User: The target is an aminoacyl-tRNA synthetase class I anticodon-binding domain-containing protein from Vulcanimicrobiota bacterium.

Target sequence: MSDHVETLDQLPALAAQVLHDDVRVEPSGKDALAPPEARAMVEELAATADANGDRATLAAATTKDSLVQLGAKHGVKGRALYRPIRIAATGEEHGVELPILLPLLGSRRLAARIRSALTQV

Starting minibinder: SSLRKAMKELAKQIREATAGMSPKEYKRARKGWRALLMIFVKRAAKEAGEWDEWKDLSLEELLEKLKKES

Here is the predicted structure of the unmutated complex.
Amino acid sequence: MSDHVETLDQLPALAAQVLHDDVRVEPSGKDALAPPEARAMVEELAATADANGDRATLAAATTKDSLVQLGAKHGVKGRALYRPIRIAATGEEHGVELPILLPLLGSRRLAARIRSALTQV
Amino acid sequence: SSLRKAMKELAKQIREATAGMSPKEYKRARKGWRALLMIFVKRAAKEAGEWDEWKDLSLEELLEKLKKES
Repeated sequence: MSDHVETLDQLPALAAQVLHDDVRVEPSGKDALAPPEARAMVEELAATADANGDRATLAAATTKDSLVQLGAKHGVKGRALYRPIRIAATGEEHGVELPILLPLLGSRRLAARIRSALTQV
Repeated sequence: SSLRKAMKELAKQIREATAGMSPKEYKRARKGWRALLMIFVKRAAKEAGEWDEWKDLSLEELLEKLKKES
């Protein structure tokens, strides 16, 4: 198949993380959502998205400082904080910084991705 | 084109998100949003032979330019 398709699929994986509705959790990432605290943390993030249906309020709720506070509530920081969220929101180990990415997804897509990812583990 | 539509939609999403940020939070996110938007812009502008017109624009200039284009 031609690698010159003129669709968003030609954009870097980075751009695809923002624009597509579905996530598929890579097998290597499934352990990120195994710990109970990681699952509880991303479930709370999905609830935060539900409560902040406007992108502006979602952006205020998903800043770096807000994510650090979410992690502290669940006893995690650093990689233990960011990796479960990245896997739940994108299905991938790497990508756009979370405070840049999460508000752009919007509340509907963010919550749906998290809940979908949780069913895949 | 679908690429230009994606650029305009991404710019709209960024504008909507900025209304929820303090100046400090905005400053932290500004570079990241510009970098992300530029992935789309660079592709489209190079295809059109216009990259020099776009390559040095700030995030704010990019957002304004994309808002004016219908």

Expert: All structures and binding effects here are predicted, with no binder made or tested.

User: The first candidate is L10→E + Q13→N, in binder helix 1. L10 grazes target V18 and L104, while Q13 rests against target R55 and L104. What happens?

Expert: The predicted effect is strongly negative, with no reliable pose. Putting a charge and a shorter polar group beside hydrophobic residues is probably costly.

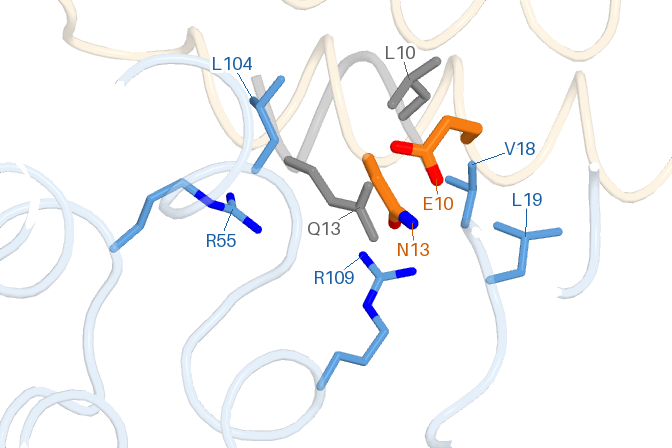
Q13→N and L10→E near target V18, L19, R55 and L104, with old side chains gray, new ones orange and target residues blue. Throughout, dashed lines are the polar contacts of just the one model drawn; only those that persist from model to model count as bonds in the text.

User: What about A6→N + A19→S in helix 1? The alanines brush target L19 and A56, respectively.

Expert: The predicted effect is positive, making this the incumbent. N6 packs against target L19, perhaps through its longer reach, while S19 still only brushes A56. Either substitution could be responsible.

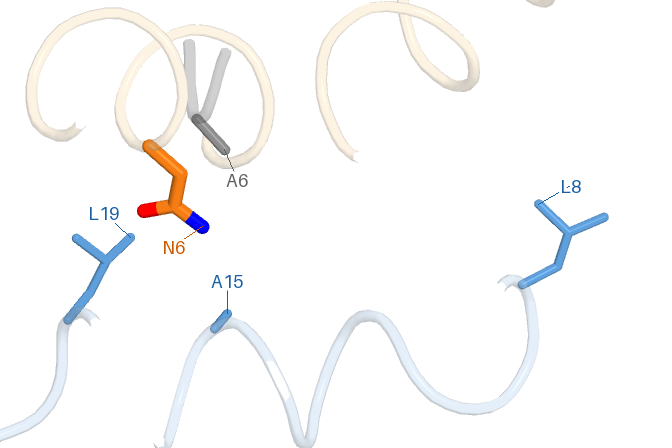
A6→N with target L8, A15 and L19.

User: And Q13→W + G20→M? Q13 lies against target R55 and L104, and G20, also in helix 1, skims target A56.

Expert: No dependable pose emerges, a large negative predicted effect. Both substitutions add bulk, possibly more than fits.

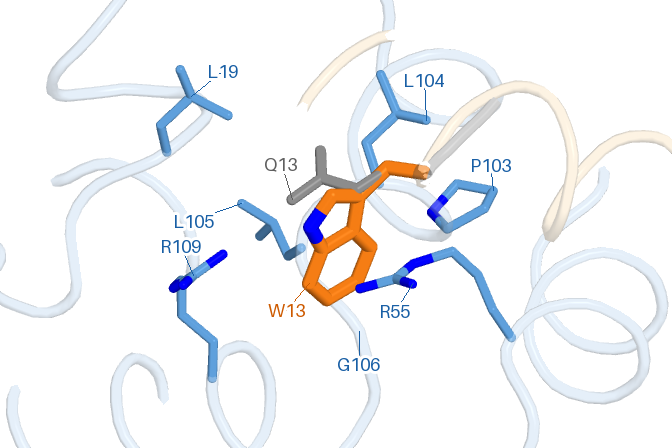
Q13→W laid onto the earlier design's pose, near target R55, P103 and L104.

User: How does G32→A + K55→A fare? G32 in helix 2 grazes target I100, and the binder's loop residue K55 has no regular contact.

Expert: The predicted effect is sharply negative, leaving the pose uncertain. Even a methyl group might crowd target I100, but these sparse contacts don't explain the result.

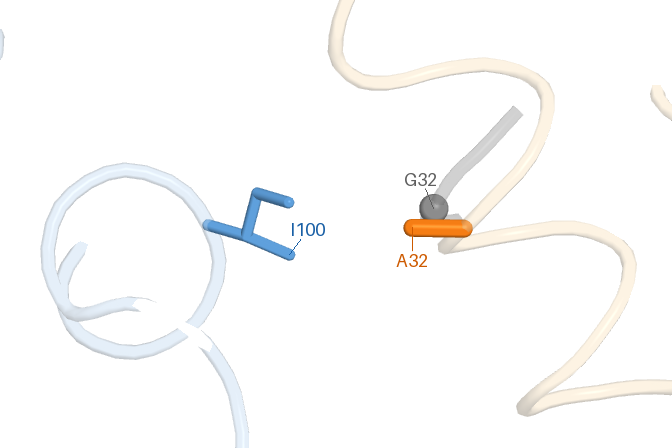
G32→A beside target I100.

User: Consider A17→Y + W33→I. In helix 1, A17 meets target R55. In helix 2, W33 lies on target I100 and L104 and hydrogen-bonds to the I100 backbone.

Expert: This has a large negative predicted effect and no credible pose. Tyrosine may overfill the space beside R55, and isoleucine may not replace a flat aromatic surface.

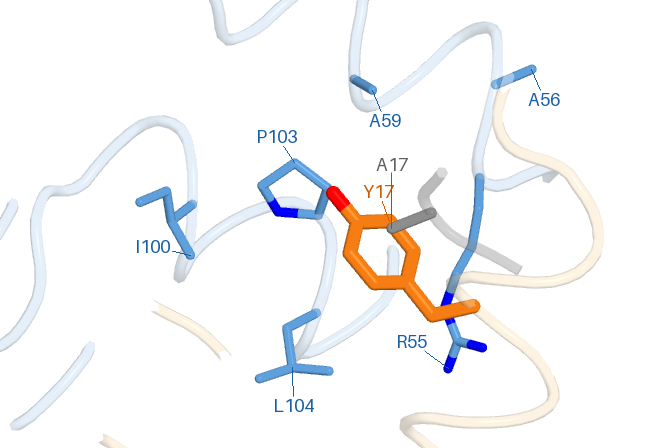
A17→Y near target R55, A56, A59 and L104.

User: What of Q13→I + R43→E? Q13 touches target R55 and L104, and R43 in helix 2 leans on target L11.

Expert: The predicted effect is heavily negative, without a trustworthy pose. Glutamate could be repelled by the target's acidic E6 and D9, or isoleucine's branching near the backbone could fit poorly.

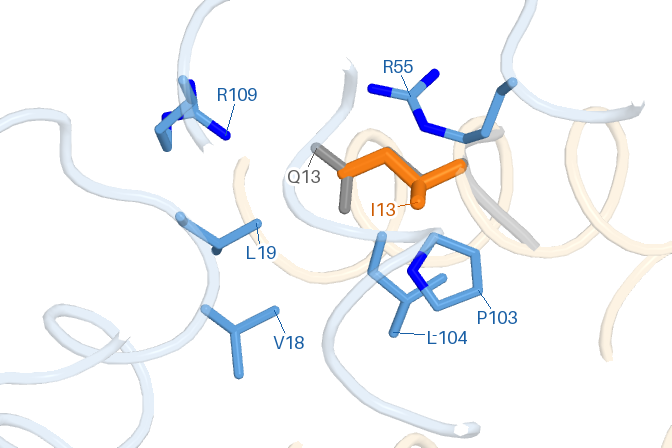
Q13→I laid onto the earlier design's pose, near target L19, R55 and L104.

User: Next is A17→W + G32→I, where alanine contacts target R55 and glycine skims target I100.

Expert: No convincing pose forms, so the predicted effect is strongly negative. Both sites may need small residues, though the pairing hides which matters.

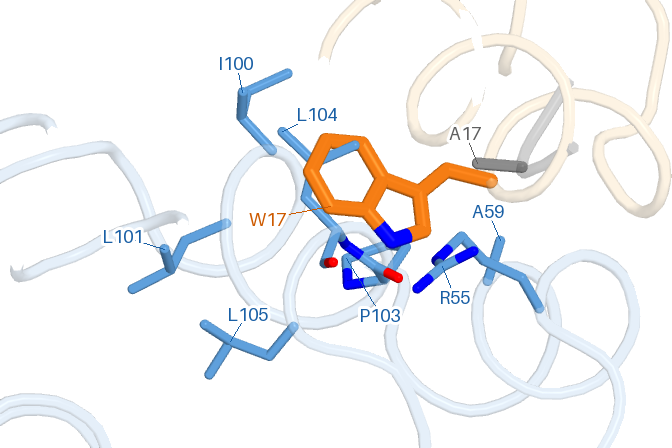
A17→W laid onto the earlier design's pose, near target R55, A59 and L104.

User: And Q13→L + W33→F? Q13 meets target R55 and L104. W33 covers target I100 and L104, with its backbone hydrogen bond to I100.

Expert: A large positive predicted effect makes this the incumbent. Both residues keep their packing partners, and the hydrogen bond proves dispensable. Leucine and phenylalanine plausibly suit the nonpolar surface around L104, though their contributions can't be separated.

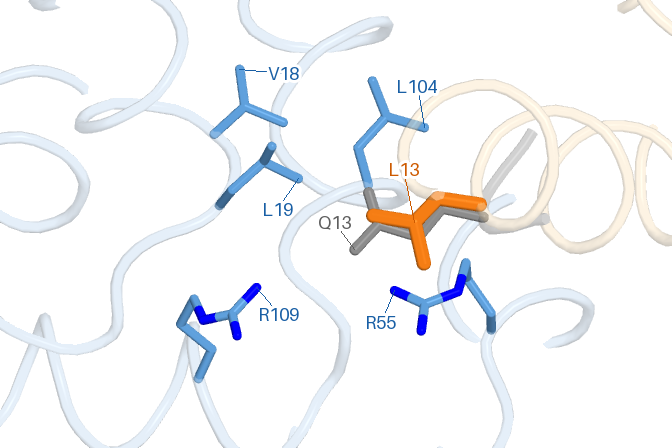
Q13→L near target V18, L19, R55 and L104.

User: What about I14→E + R43→W? I14 in helix 1 contacts target L104. R43 now packs against target L8 and L11 and hydrogen-bonds to the L8 backbone.

Expert: The predicted effect is severely negative, with no reliable pose. Burying a charge against L104 is a likely cause, and tryptophan may also fit badly.

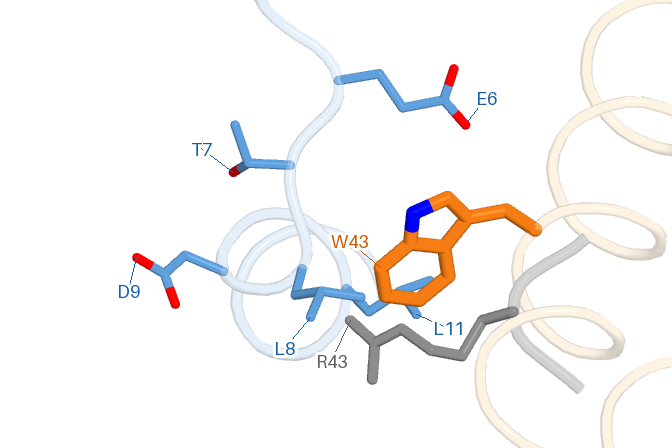
R43→W laid onto the earlier design's pose, near target L8, D9 and L11.

User: Take L36→I + F40→L in helix 2. L36 touches target L14 and V96, and F40 spans target L11, L14 and A15.

Expert: Here the predicted effect is negative. I36 keeps V96 but trades L14 for L104, while L40 only grazes L11. The smaller side chain at 40 probably leaves this hydrophobic patch underfilled.

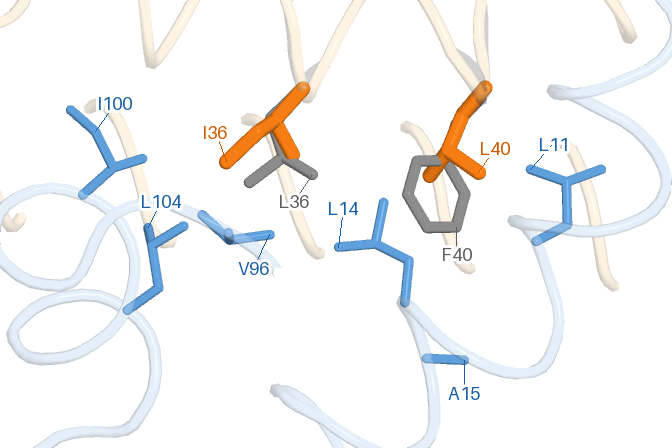
L36→I and F40→L near target L11, L14, A15, V96 and L104.

User: How about L13→Q + G20→F? L13 sits against target R55 and L104, and G20 brushes target A56.

Expert: The pose becomes uncertain, and the predicted effect is strongly negative. Since glutamine supported a pose earlier, bulk at 20 is the likelier problem.

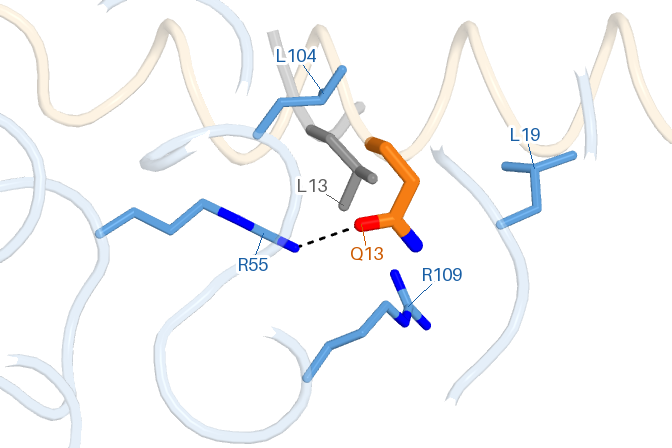
L13→Q near target L19, R55 and L104.

User: And I39→K + F40→Y in helix 2? Both old residues contact target L14, and F40 also covers L11 and A15.

Expert: The predicted effect is large and negative. K39 has no stable contact, and Y40 loses A15. Binder L3 gains target L11, but L13 loses target L104 and R43 stops packing on target L8 and L11. Tyrosine's hydroxyl may suit this nonpolar patch poorly and shift the binder.

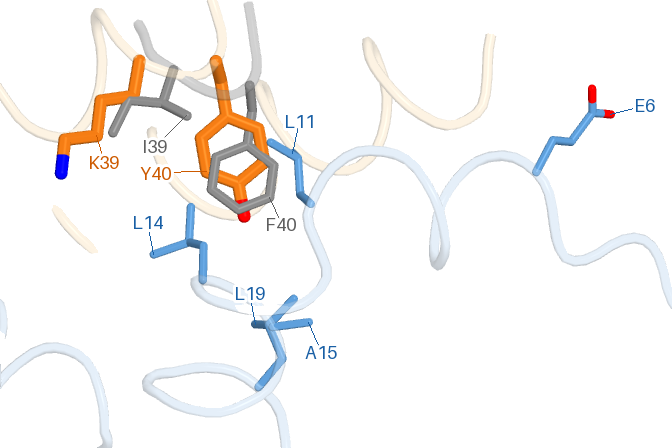
F40→Y and I39→K near target L11, L14 and A15.

User: What does R28→V + R43→Y do? R28 in helix 2 forms a salt bridge with target D65. R43 contacts target L8 and L11, hydrogen-bonding to the L8 backbone.

Expert: The predicted effect is roughly neutral, so the incumbent stays. V28 loses steady contact. Y43 hydrogen-bonds to the backbone of target E6 and T7 and packs on T7, L8 and L11, while binder L3 also reaches L11. These gains may offset the salt bridge, or that bridge may matter little.

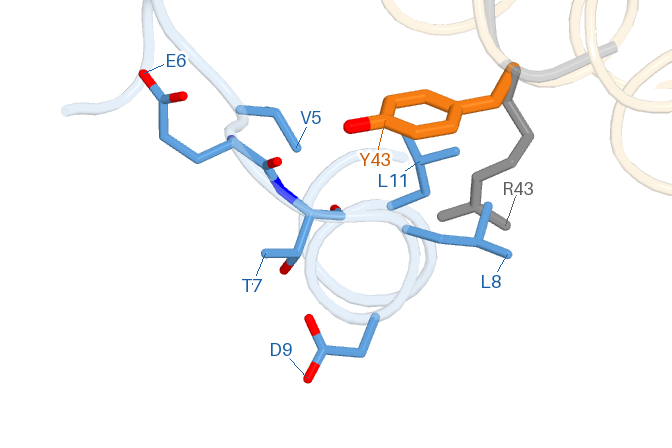
R43→Y near target E6, T7, L8 and L11.

User: Consider A17→W + F33→M. A17 touches target R55, and F33 lies on target I100 and L104.

Expert: A strongly negative predicted effect follows, with no dependable pose. Large rings at 17 have consistently accompanied this result, suggesting crowding, although losing the ring at 33 could contribute.

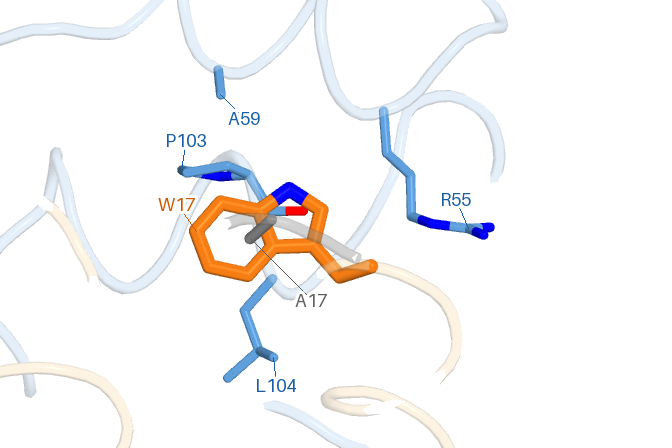
A17→W near target R55, A59, P103 and L104.

User: What about K42→A + R43→I? K42 in helix 2 has no lasting contact. R43 has its L8 backbone hydrogen bond and its packing on target L8 and L11.

Expert: The predicted effect is steeply negative. A42 also lacks steady contact, and I43 keeps the packing without the hydrogen bond. Binder L3 gains target L11, while L36 loses target L14. Position 43 may need a well-placed polar tip, which arginine and tyrosine provide.

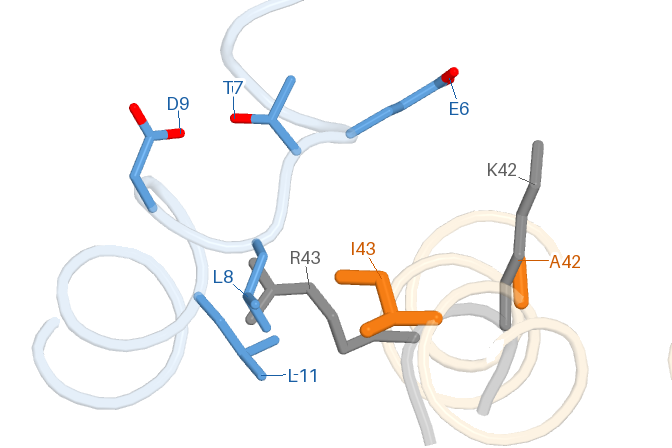
R43→I and K42→A near target L8, D9 and L11.

User: And K8→L + I39→K? Binder K8 in helix 1 has no regular target contact, and I39 rests on target L14.

Expert: The predicted effect is positive, and this becomes the incumbent. Binder L8 has no steady contact either, while K39 packs on target L14, presumably through its hydrocarbon stem. The contacts don't explain the gain, but tolerance of K39 points to Y40 as the earlier problem.

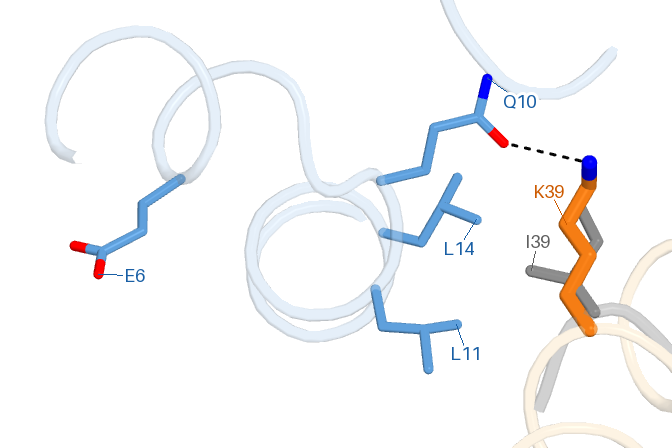
I39→K near target E6, Q10, L11 and L14.

User: How does I14→L + K39→R fare? Binder I14 contacts target L104, and K39 contacts target L14.

Expert: Its predicted effect is negative. Both contacts persist and binder E9 gains target L19, so the contacts offer no explanation. Subtle differences in shape may matter.

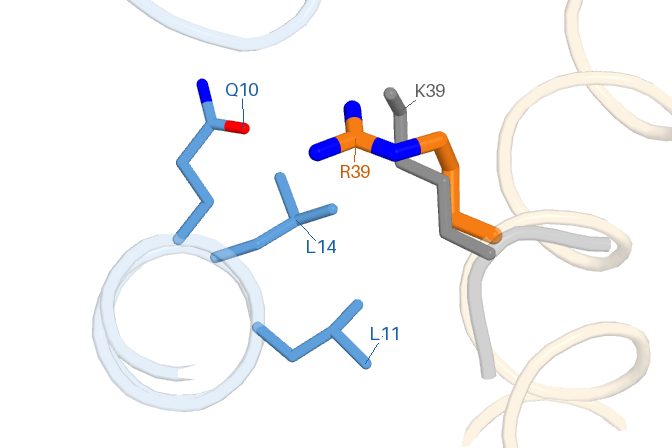
K39→R near target Q10, L11 and L14.

User: Which design is best overall?

Expert: The incumbent carries A6→N + K8→L + Q13→L + A19→S + W33→F + I39→K. Its modelled interface is confident, and the predicted effect relative to the start is strongly positive.

Final sequence: SSLRKNMLELAKLIREATSGMSPKEYKRARKGFRALLMKFVKRAAKEAGEWDEWKDLSLEELLEKLKKES

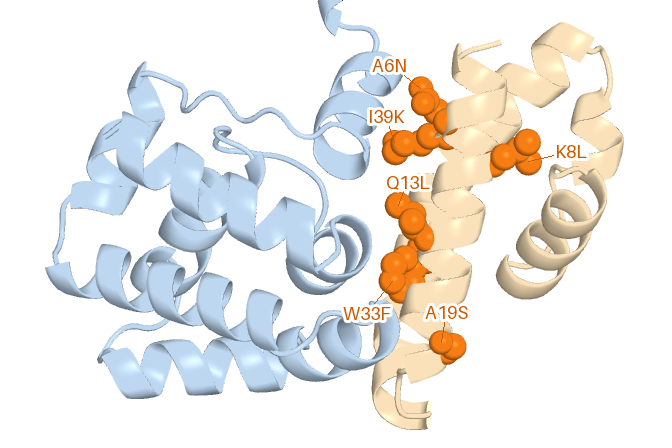
The final complex, with target pale blue, binder pale orange and side chains differing from the start as orange spheres.

User: What does this target want from a binder?

Expert: The predictions favor a closely fitted hydrophobic center. Binder L13, I14 and F33 surround target L104, with F33 also covering I100. Binder L36 and F40 cover target L14, extending to V96 and to L11 and A15, respectively.

Around that center, they favor side chains that combine packing with polarity. Binder N6 meets target L19, K39 lies on target L14, and R43 packs on target L11 while forming a salt bridge with D9 in the final model. Binder E16 and R28 pair with target R55 and D65, although R28 may be replaceable, and tyrosine is a possible alternative at 43.

Because substitutions came in pairs, individual preferences remain inferences. The predictions favor keeping binder positions 17, 20 and 32 small, and avoiding acids at 10, 14 and 43, loss of the ring at 33, and leucine or tyrosine at 40.